Designing a nanobody against a DUF2795 domain-containing protein

A surface that mixes charged and oily groups poses a chemical problem: a binder must cover the hydrophobic parts without stripping water from charges it cannot pair. This site on a DUF2795 domain-containing protein from a Chloroflexota bacterium was such a surface, with glutamates beside leucines on its helices and a hydrophobic tail nearby.

Target sequence: MLPRAEPKDWEEILELLEFPASLSEIMKRARDIGGIDHEVHEIIGRLPRDRYDSLEDFLKDIRKTYLADGIAPDKFPV

Starting nanobody: QVQLQESGGGLVQPGGSLRLSCAASGTIDSLRTAGWYRQAPGKERELVASIIGRRLISYAESVEGRFTISRDNVKNTLYLQMNSLKPEDTAMYYCRDSYSNSWGQGTQVTVSS

The predicted pose of the binder on its target:
């Protein structure tokens, strides 16, 4: 199984985030930018924590969400 | 298809340092989103450090403060400077280019006490 989002689709939102941030702030930022990939929106909306203290913590949960969706680690876009 | 070649591994004492290199060939702008992974015997492959896009850098908690990832865009080469090495850093280290999903063959790092 392969992700639909490409590395560039994740870069678009990641480069604009500042941490610490709540999940709701991150989701609002994604909506405000416009044109963010649909899968990126869907993954972020399913993250388990309501607050992220660092980029590393955020990326860790994104990767776990891809794993739960059946994406092998060697296929992660991030 | 990008081809990746790791080098710089070896045997080192605890507290020592190594610098890993990953040379990319085959396409321009390789290693834009790229990282170093490692796999110890009997364990799953894990992300050690990554560069995402232009300047976003992420480290595994276990290596933060000791390892430094960097990229030379002219040489199209990814580096991992590993300082203060510990026995638990012993693993095969792999370079990955996320855009092409290409992997190198790996370079062995052994930290023996």
């Amino acid at each position: 199984m392969l992700p639909r989002a490409e590395p560039k689709d994740w870069e678009e939102i990641l480069e604009l985030l500042e941490f610490p941030a709540s999940l709701s702030e991150i989701m609002k930022r994604a909506r405000d930018i416009g044109g963010i990939d649909h899968e990126v929106h869907e993954i972020i909306g399913r993250l388990p924590r309501d607050r992220y203290d660092s980029l590393e913590d955020f990326l860790k949960d994104i990767r776990k969400t891809y794993l739960a969706d059946g994406i092998a680690p060697d296929k992660f876009p991030v | 298809q990008v081809q990746l070649q790791e080098s710089g591994g070896g045997l080192v004492q605890p507290g020592g340092s190594l610098r890993l290199s990953c040379a990319a060939s085959g396409t321009i702008d390789s290693l834009r989103t790229a990282g170093w992974y490692r796999q110890a015997p009997g364990k799953e492959r894990e992300l050690v450090a990554s560069i995402i896009g232009r300047r976003l850098i992420s480290y595994a908690e276990s290596v933060e403060g000791r390892f430094t990832i960097s990229r030379d865009n002219v040489k199209n080469t990814l580096y991992l400077q590993m300082n203060s090495l510990k026995p638990e850093d012993t693993a095969m280290y792999y370079c990955r280019d996320s855009y092409s999903n290409s992997w190198g063959q790996g370079t062995q790092v052994t930290v023996s006490s």

Residues are numbered sequentially along each chain, not by an antibody scheme. All structures were modelled, and computation rather than experiment decided whether an edit strengthened binding, weakened it or left it alone. The starting nanobody, the first running best, could not be placed reliably on the target.

1. Changing leucine 56 to tyrosine, in the binder's CDR2 loop, gave a variant that scored below the start. Neither design had a dependable pose, so contacts could not explain the difference, and the edit was dropped.

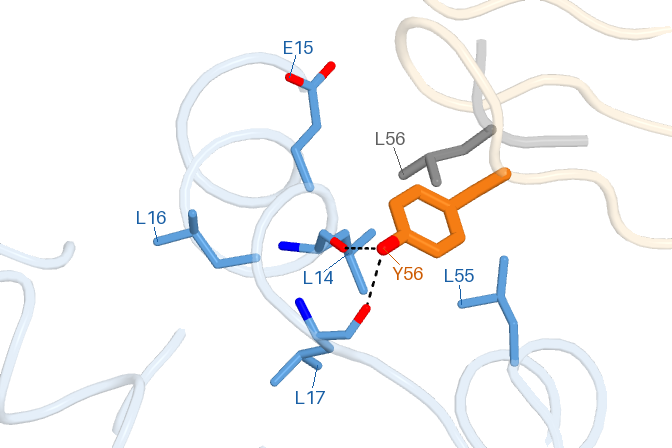
Leucine 56 to tyrosine near target Leu14, Glu15 and Leu55, with the old side chain gray, the new one orange and target residues blue. Throughout, dashed lines are the polar contacts of just the one model drawn; the text follows the consensus of the predictions, so the two can differ.

2. Threonine 33 to asparagine in CDR1, with glycine 53 to arginine in CDR2, was predicted to be damaging. The placement remained uncertain, and neither edit could be blamed individually. The start stayed the running best.

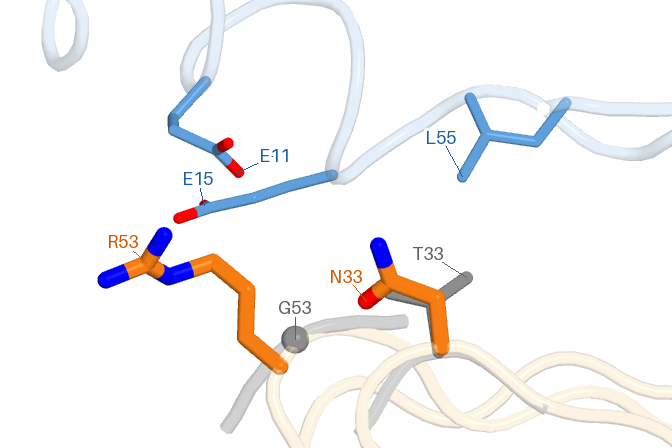
Threonine 33 to asparagine and glycine 53 to arginine near target Glu11, Glu15 and Leu55, with the old binder overlaid on the new pose.

3. Serine 98 to phenylalanine and tyrosine 99 to arginine, both in CDR3, were predicted to boost binding greatly. A well-defined pose emerged, in which Phe98 rested against the target's Pro7, Pro77 and Val78, while Arg99 formed a salt bridge with target Glu11. A ring on a nonpolar patch and a cation beside a carboxylate both made chemical sense, though this variant could not separate their contributions. Both were carried forward.

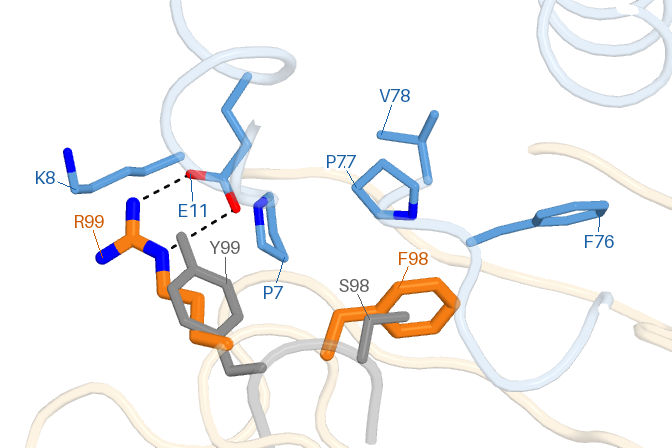
Serine 98 to phenylalanine and tyrosine 99 to arginine beside target Pro7, Glu11, Pro77 and Val78.

4. Leucine 56 to methionine was predicted to destabilize the complex. The more flexible methionine touched the same target residues as leucine: Leu14, Glu15 and Leu55. Elsewhere, the binder's Arg96 and Arg99 gained contacts, while its Glu61 lost a salt bridge to target Lys60. These mixed changes offered no clear explanation, and leucine stayed.

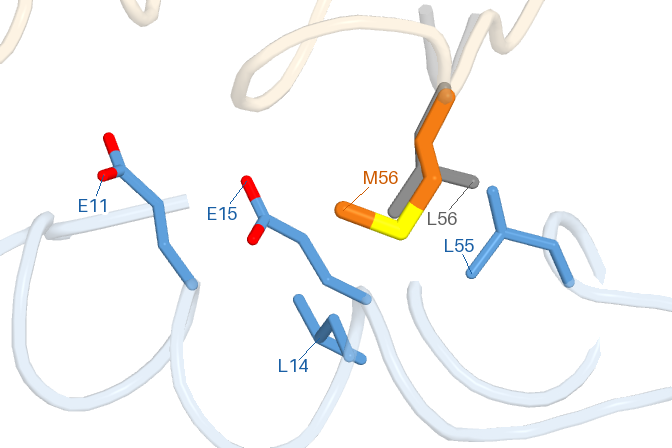
Leucine 56 to methionine with target Leu14, Glu15 and Leu55.

5. The variant changing glycine 53 to alanine scored above the running best. Glycine had only grazed target Glu11 and Glu15, whereas alanine's methyl group settled against Glu15. Filling that gap, or stiffening the loop, may have outweighed the loss of hydrogen bonds from binder Arg54 and Ser58 to target Glu15 and Glu56, and the approach of binder Glu64 to the latter. Ala53 was kept.

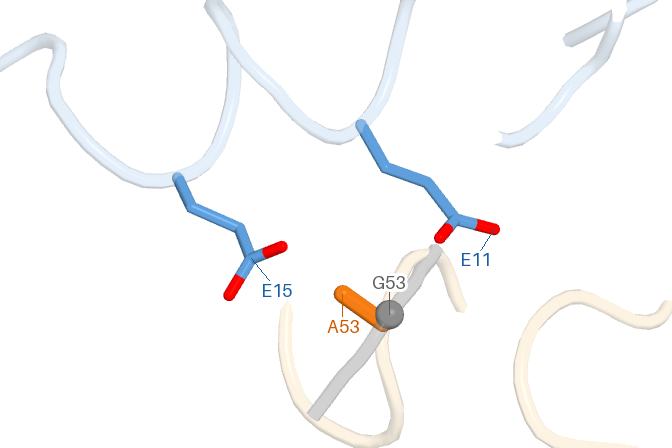
Glycine 53 to alanine beside target Glu11 and Glu15.

6. Returning alanine 53 to glycine while changing leucine 56 to aspartate was predicted to diminish binding severely. Ala53 had touched target Glu15, and Leu56 had covered target Leu14 and Leu55, but now no reliable pose was found. Because variant 3 had docked confidently and differed only at position 56, that loss pointed to the aspartate, probably ill suited to both leucines and glutamates. Neither edit was retained.

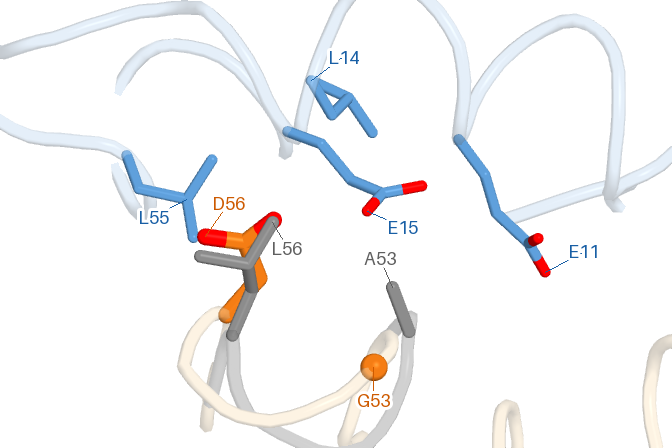
Alanine 53 to glycine and leucine 56 to aspartate, overlaid on the earlier pose near target Leu14, Glu15 and Leu55.

7. With isoleucine 52 to methionine in CDR2 and arginine 99 to leucine, the design scored far below the running best. Met52 still reached target Leu14 and Val78, but no longer Leu59. Leu99 touched target Pro7 yet could not replace the salt bridge to Glu11, and the binder's Tyr37 lost its hold on target Pro73 and Asp74. Either edit could have been responsible, and both were discarded.

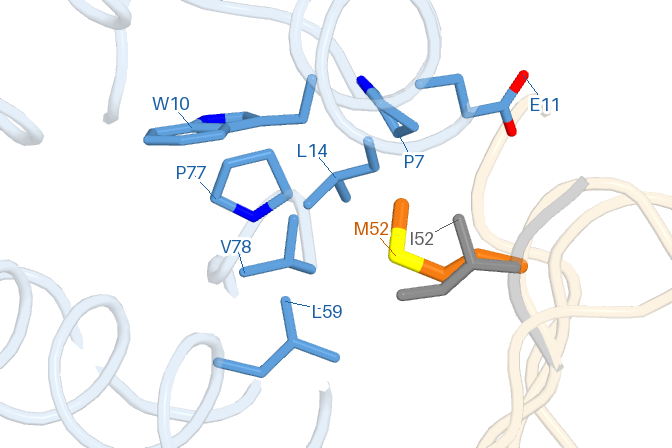
Isoleucine 52 to methionine among target Leu14, Leu59 and Val78.

8. Threonine 33 to glycine was predicted to be highly damaging. Threonine had hydrogen-bonded to target Glu11, and without it the binder's placement became uncertain. Glycine has no hydroxyl to offer and may also have loosened CDR1, so Thr33 remained.

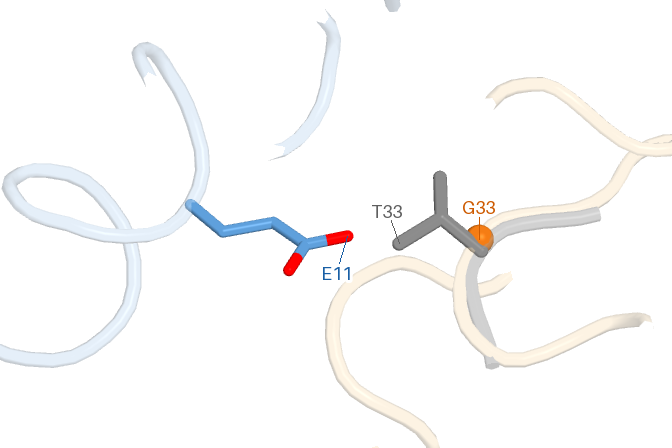
Threonine 33 to glycine next to target Glu11.

9. Leucine 56 to lysine and serine 58 to alanine, both in CDR2, were predicted to stabilize the complex. Where leucine had covered target Leu14 and Leu55, lysine lay along Glu15, hydrogen-bonded to the Leu17 backbone and formed a salt bridge with Glu18. Ala58 gave up serine's hydrogen bond to target Arg63 and nestled against Leu55 and Glu56. The edits may have cooperated, with lysine reaching the acidic loop as alanine took over target Leu55, but neither was tested alone. Both entered the running best.

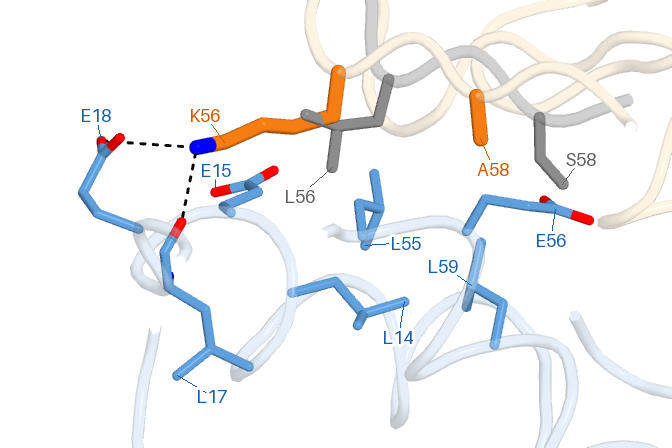
Leucine 56 to lysine and serine 58 to alanine with target Glu15, Leu17, Glu18, Leu55 and Glu56.

10. Arginine 32 to lysine in CDR1, together with phenylalanine 98 to valine, was predicted to diminish binding sharply. Arg32 had formed salt bridges with target Glu11 and Glu15, whereas lysine scarcely reached Glu11, so keeping the charge did not keep the contacts. The smaller Val98 held target Pro7 and Pro77 but lost Val78. Either loss might have mattered, and the pair was rejected.

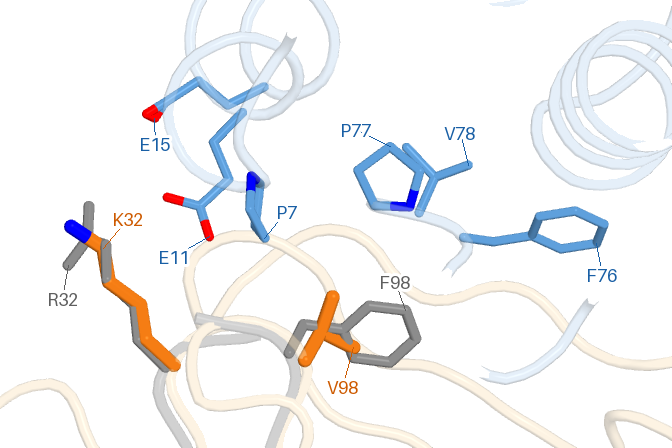
Arginine 32 to lysine and phenylalanine 98 to valine with target Pro7, Glu11, Glu15, Pro77 and Val78.

11. A variant combining isoleucine 57 to valine in CDR2 with asparagine 101 to glutamine in CDR3 scored far below the running best. It had no trustworthy pose and was set aside. Ile57 had merely brushed target Leu55, as Asn101 had target Asp74 and Lys75, so the contacts did not explain the large effect.

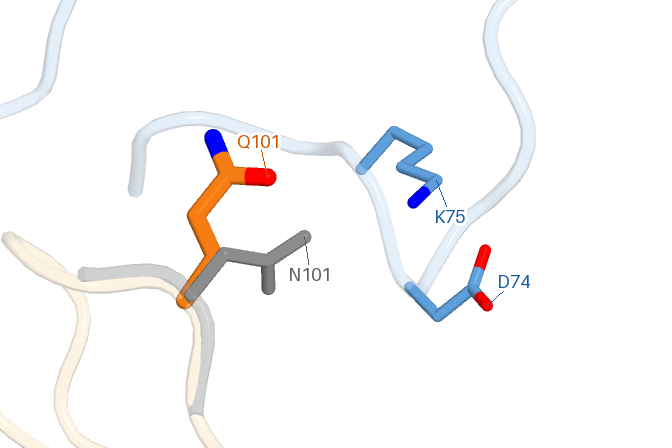
Asparagine 101 to glutamine near target Asp74 and Lys75.

12. Isoleucine 52 to tyrosine was predicted to be advantageous. Tyrosine preserved isoleucine's contacts with target Leu14 and Leu59, recovered one with Val78 that had lapsed in variant 9, and hydrogen-bonded to Arg63. A large ring with a polar tip appeared to suit this hydrophobic patch and its charged rim. This variant became the running best.

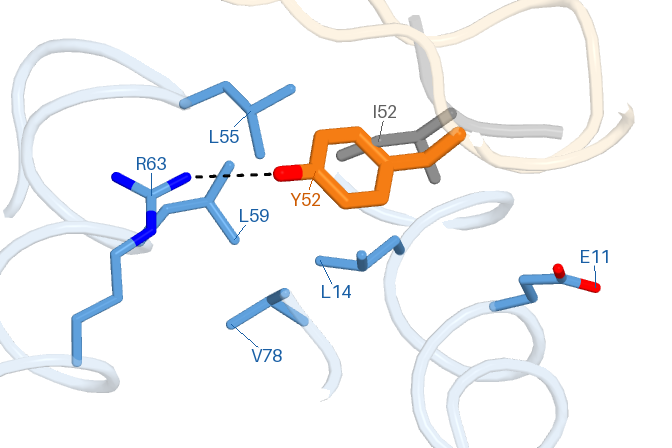
Isoleucine 52 to tyrosine among target Leu14, Leu59, Arg63 and Val78.

13. In CDR3, arginine 96 to leucine was predicted to destabilize the complex greatly. Arginine had hydrogen-bonded to the backbone of target Asp74 and Phe76. Leucine's side chain cannot donate such bonds, which perhaps explained why no convincing pose remained. Arg96 was retained.

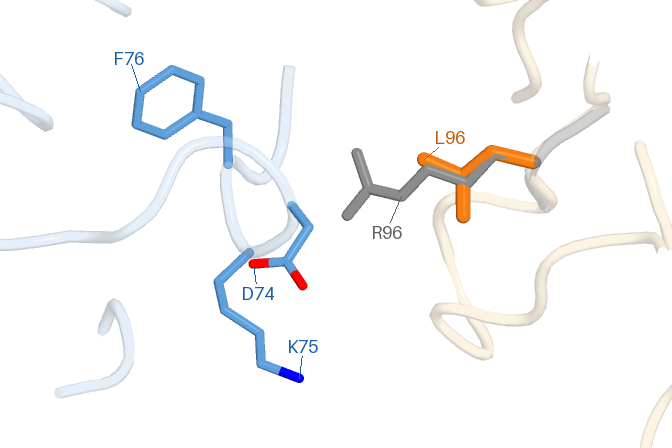
Arginine 96 to leucine, overlaid on the earlier pose beside target Asp74, Lys75 and Phe76.

14. Changing arginine 99 to aspartate was predicted to be very damaging. The salt bridge to target Glu11 gave way to two negative charges in close proximity. This single edit suggested that charge complementarity mattered here, consistent with variant 7, and arginine stayed.

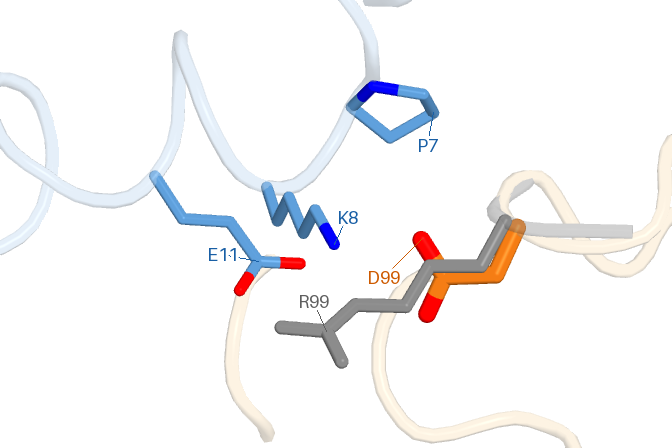
Arginine 99 to aspartate with target Pro7, Lys8 and Glu11.

15. Arginine 96 to serine scored far below the running best. As with leucine, the binder could not be placed with confidence. Serine can form hydrogen bonds but was presumably too short to reach the backbone of target Asp74 and Phe76, and it also lacked arginine's charge. The edit was dropped.

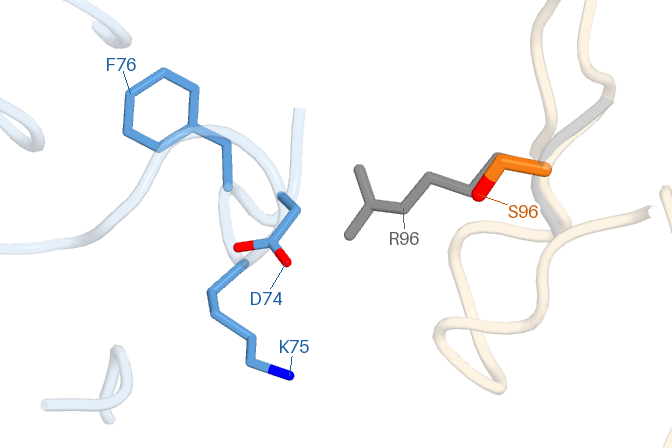
Arginine 96 to serine, overlaid on the earlier pose near target Asp74, Lys75 and Phe76.

16. Phenylalanine 98 to tyrosine was predicted to diminish binding greatly. Both rings lay against target Pro7, Pro77 and Val78, so the contacts alone gave no reason. One possibility was that the added hydroxyl was costly to bury in a nonpolar spot. Phe98 stayed.

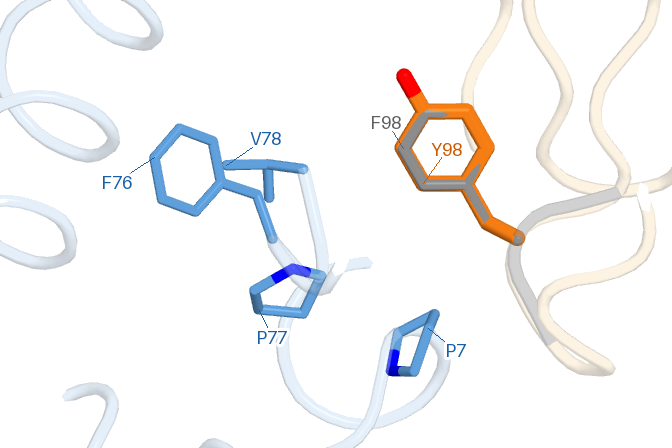
Phenylalanine 98 to tyrosine beside target Pro7, Pro77 and Val78.

The best design overall was variant 12, carrying Tyr52, Ala53, Lys56, Ala58, Phe98 and Arg99. It scored far above the start and had a confidently predicted interface.

Final nanobody: QVQLQESGGGLVQPGGSLRLSCAASGTIDSLRTAGWYRQAPGKERELVASIYARRKIAYAESVEGRFTISRDNVKNTLYLQMNSLKPEDTAMYYCRDFRSNSWGQGTQVTVSS

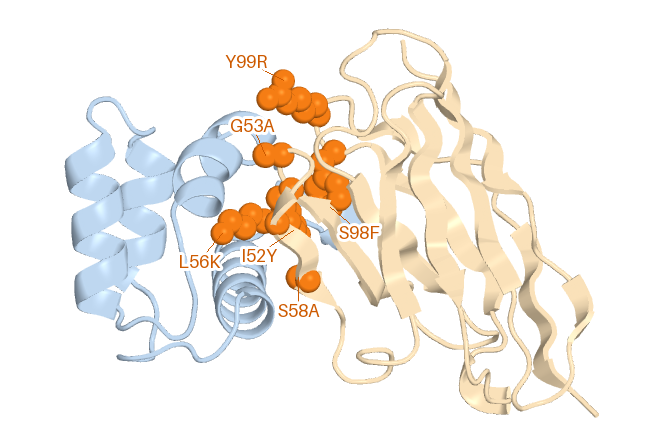
The whole final complex, with the target pale blue, the binder pale orange and side chains that differ from the start as orange spheres.

Against this target, the predictions favored a binder that met the glutamates with positive charges and hydrogen-bond donors: Arg32, Thr33 and Arg99 around target Glu11, Arg32 also at target Glu15, and Lys56 at target Glu18. They favored a long donor, Arg96, for the backbone of target Asp74 and Phe76. The hydrophobic patches were best served by rings, with Phe98 against the target's prolines and Val78, and Tyr52 spanning its Leu14, Leu59 and Arg63. Small alanines fitted at binder positions 53 and 58, although the evidence for Ala58, Lys56 and Arg32 came only from paired edits.

The predictions disfavored aspartate at binder positions 56 and 99, glycine at 33, leucine or serine at 96, and even an extra hydroxyl on the ring at 98.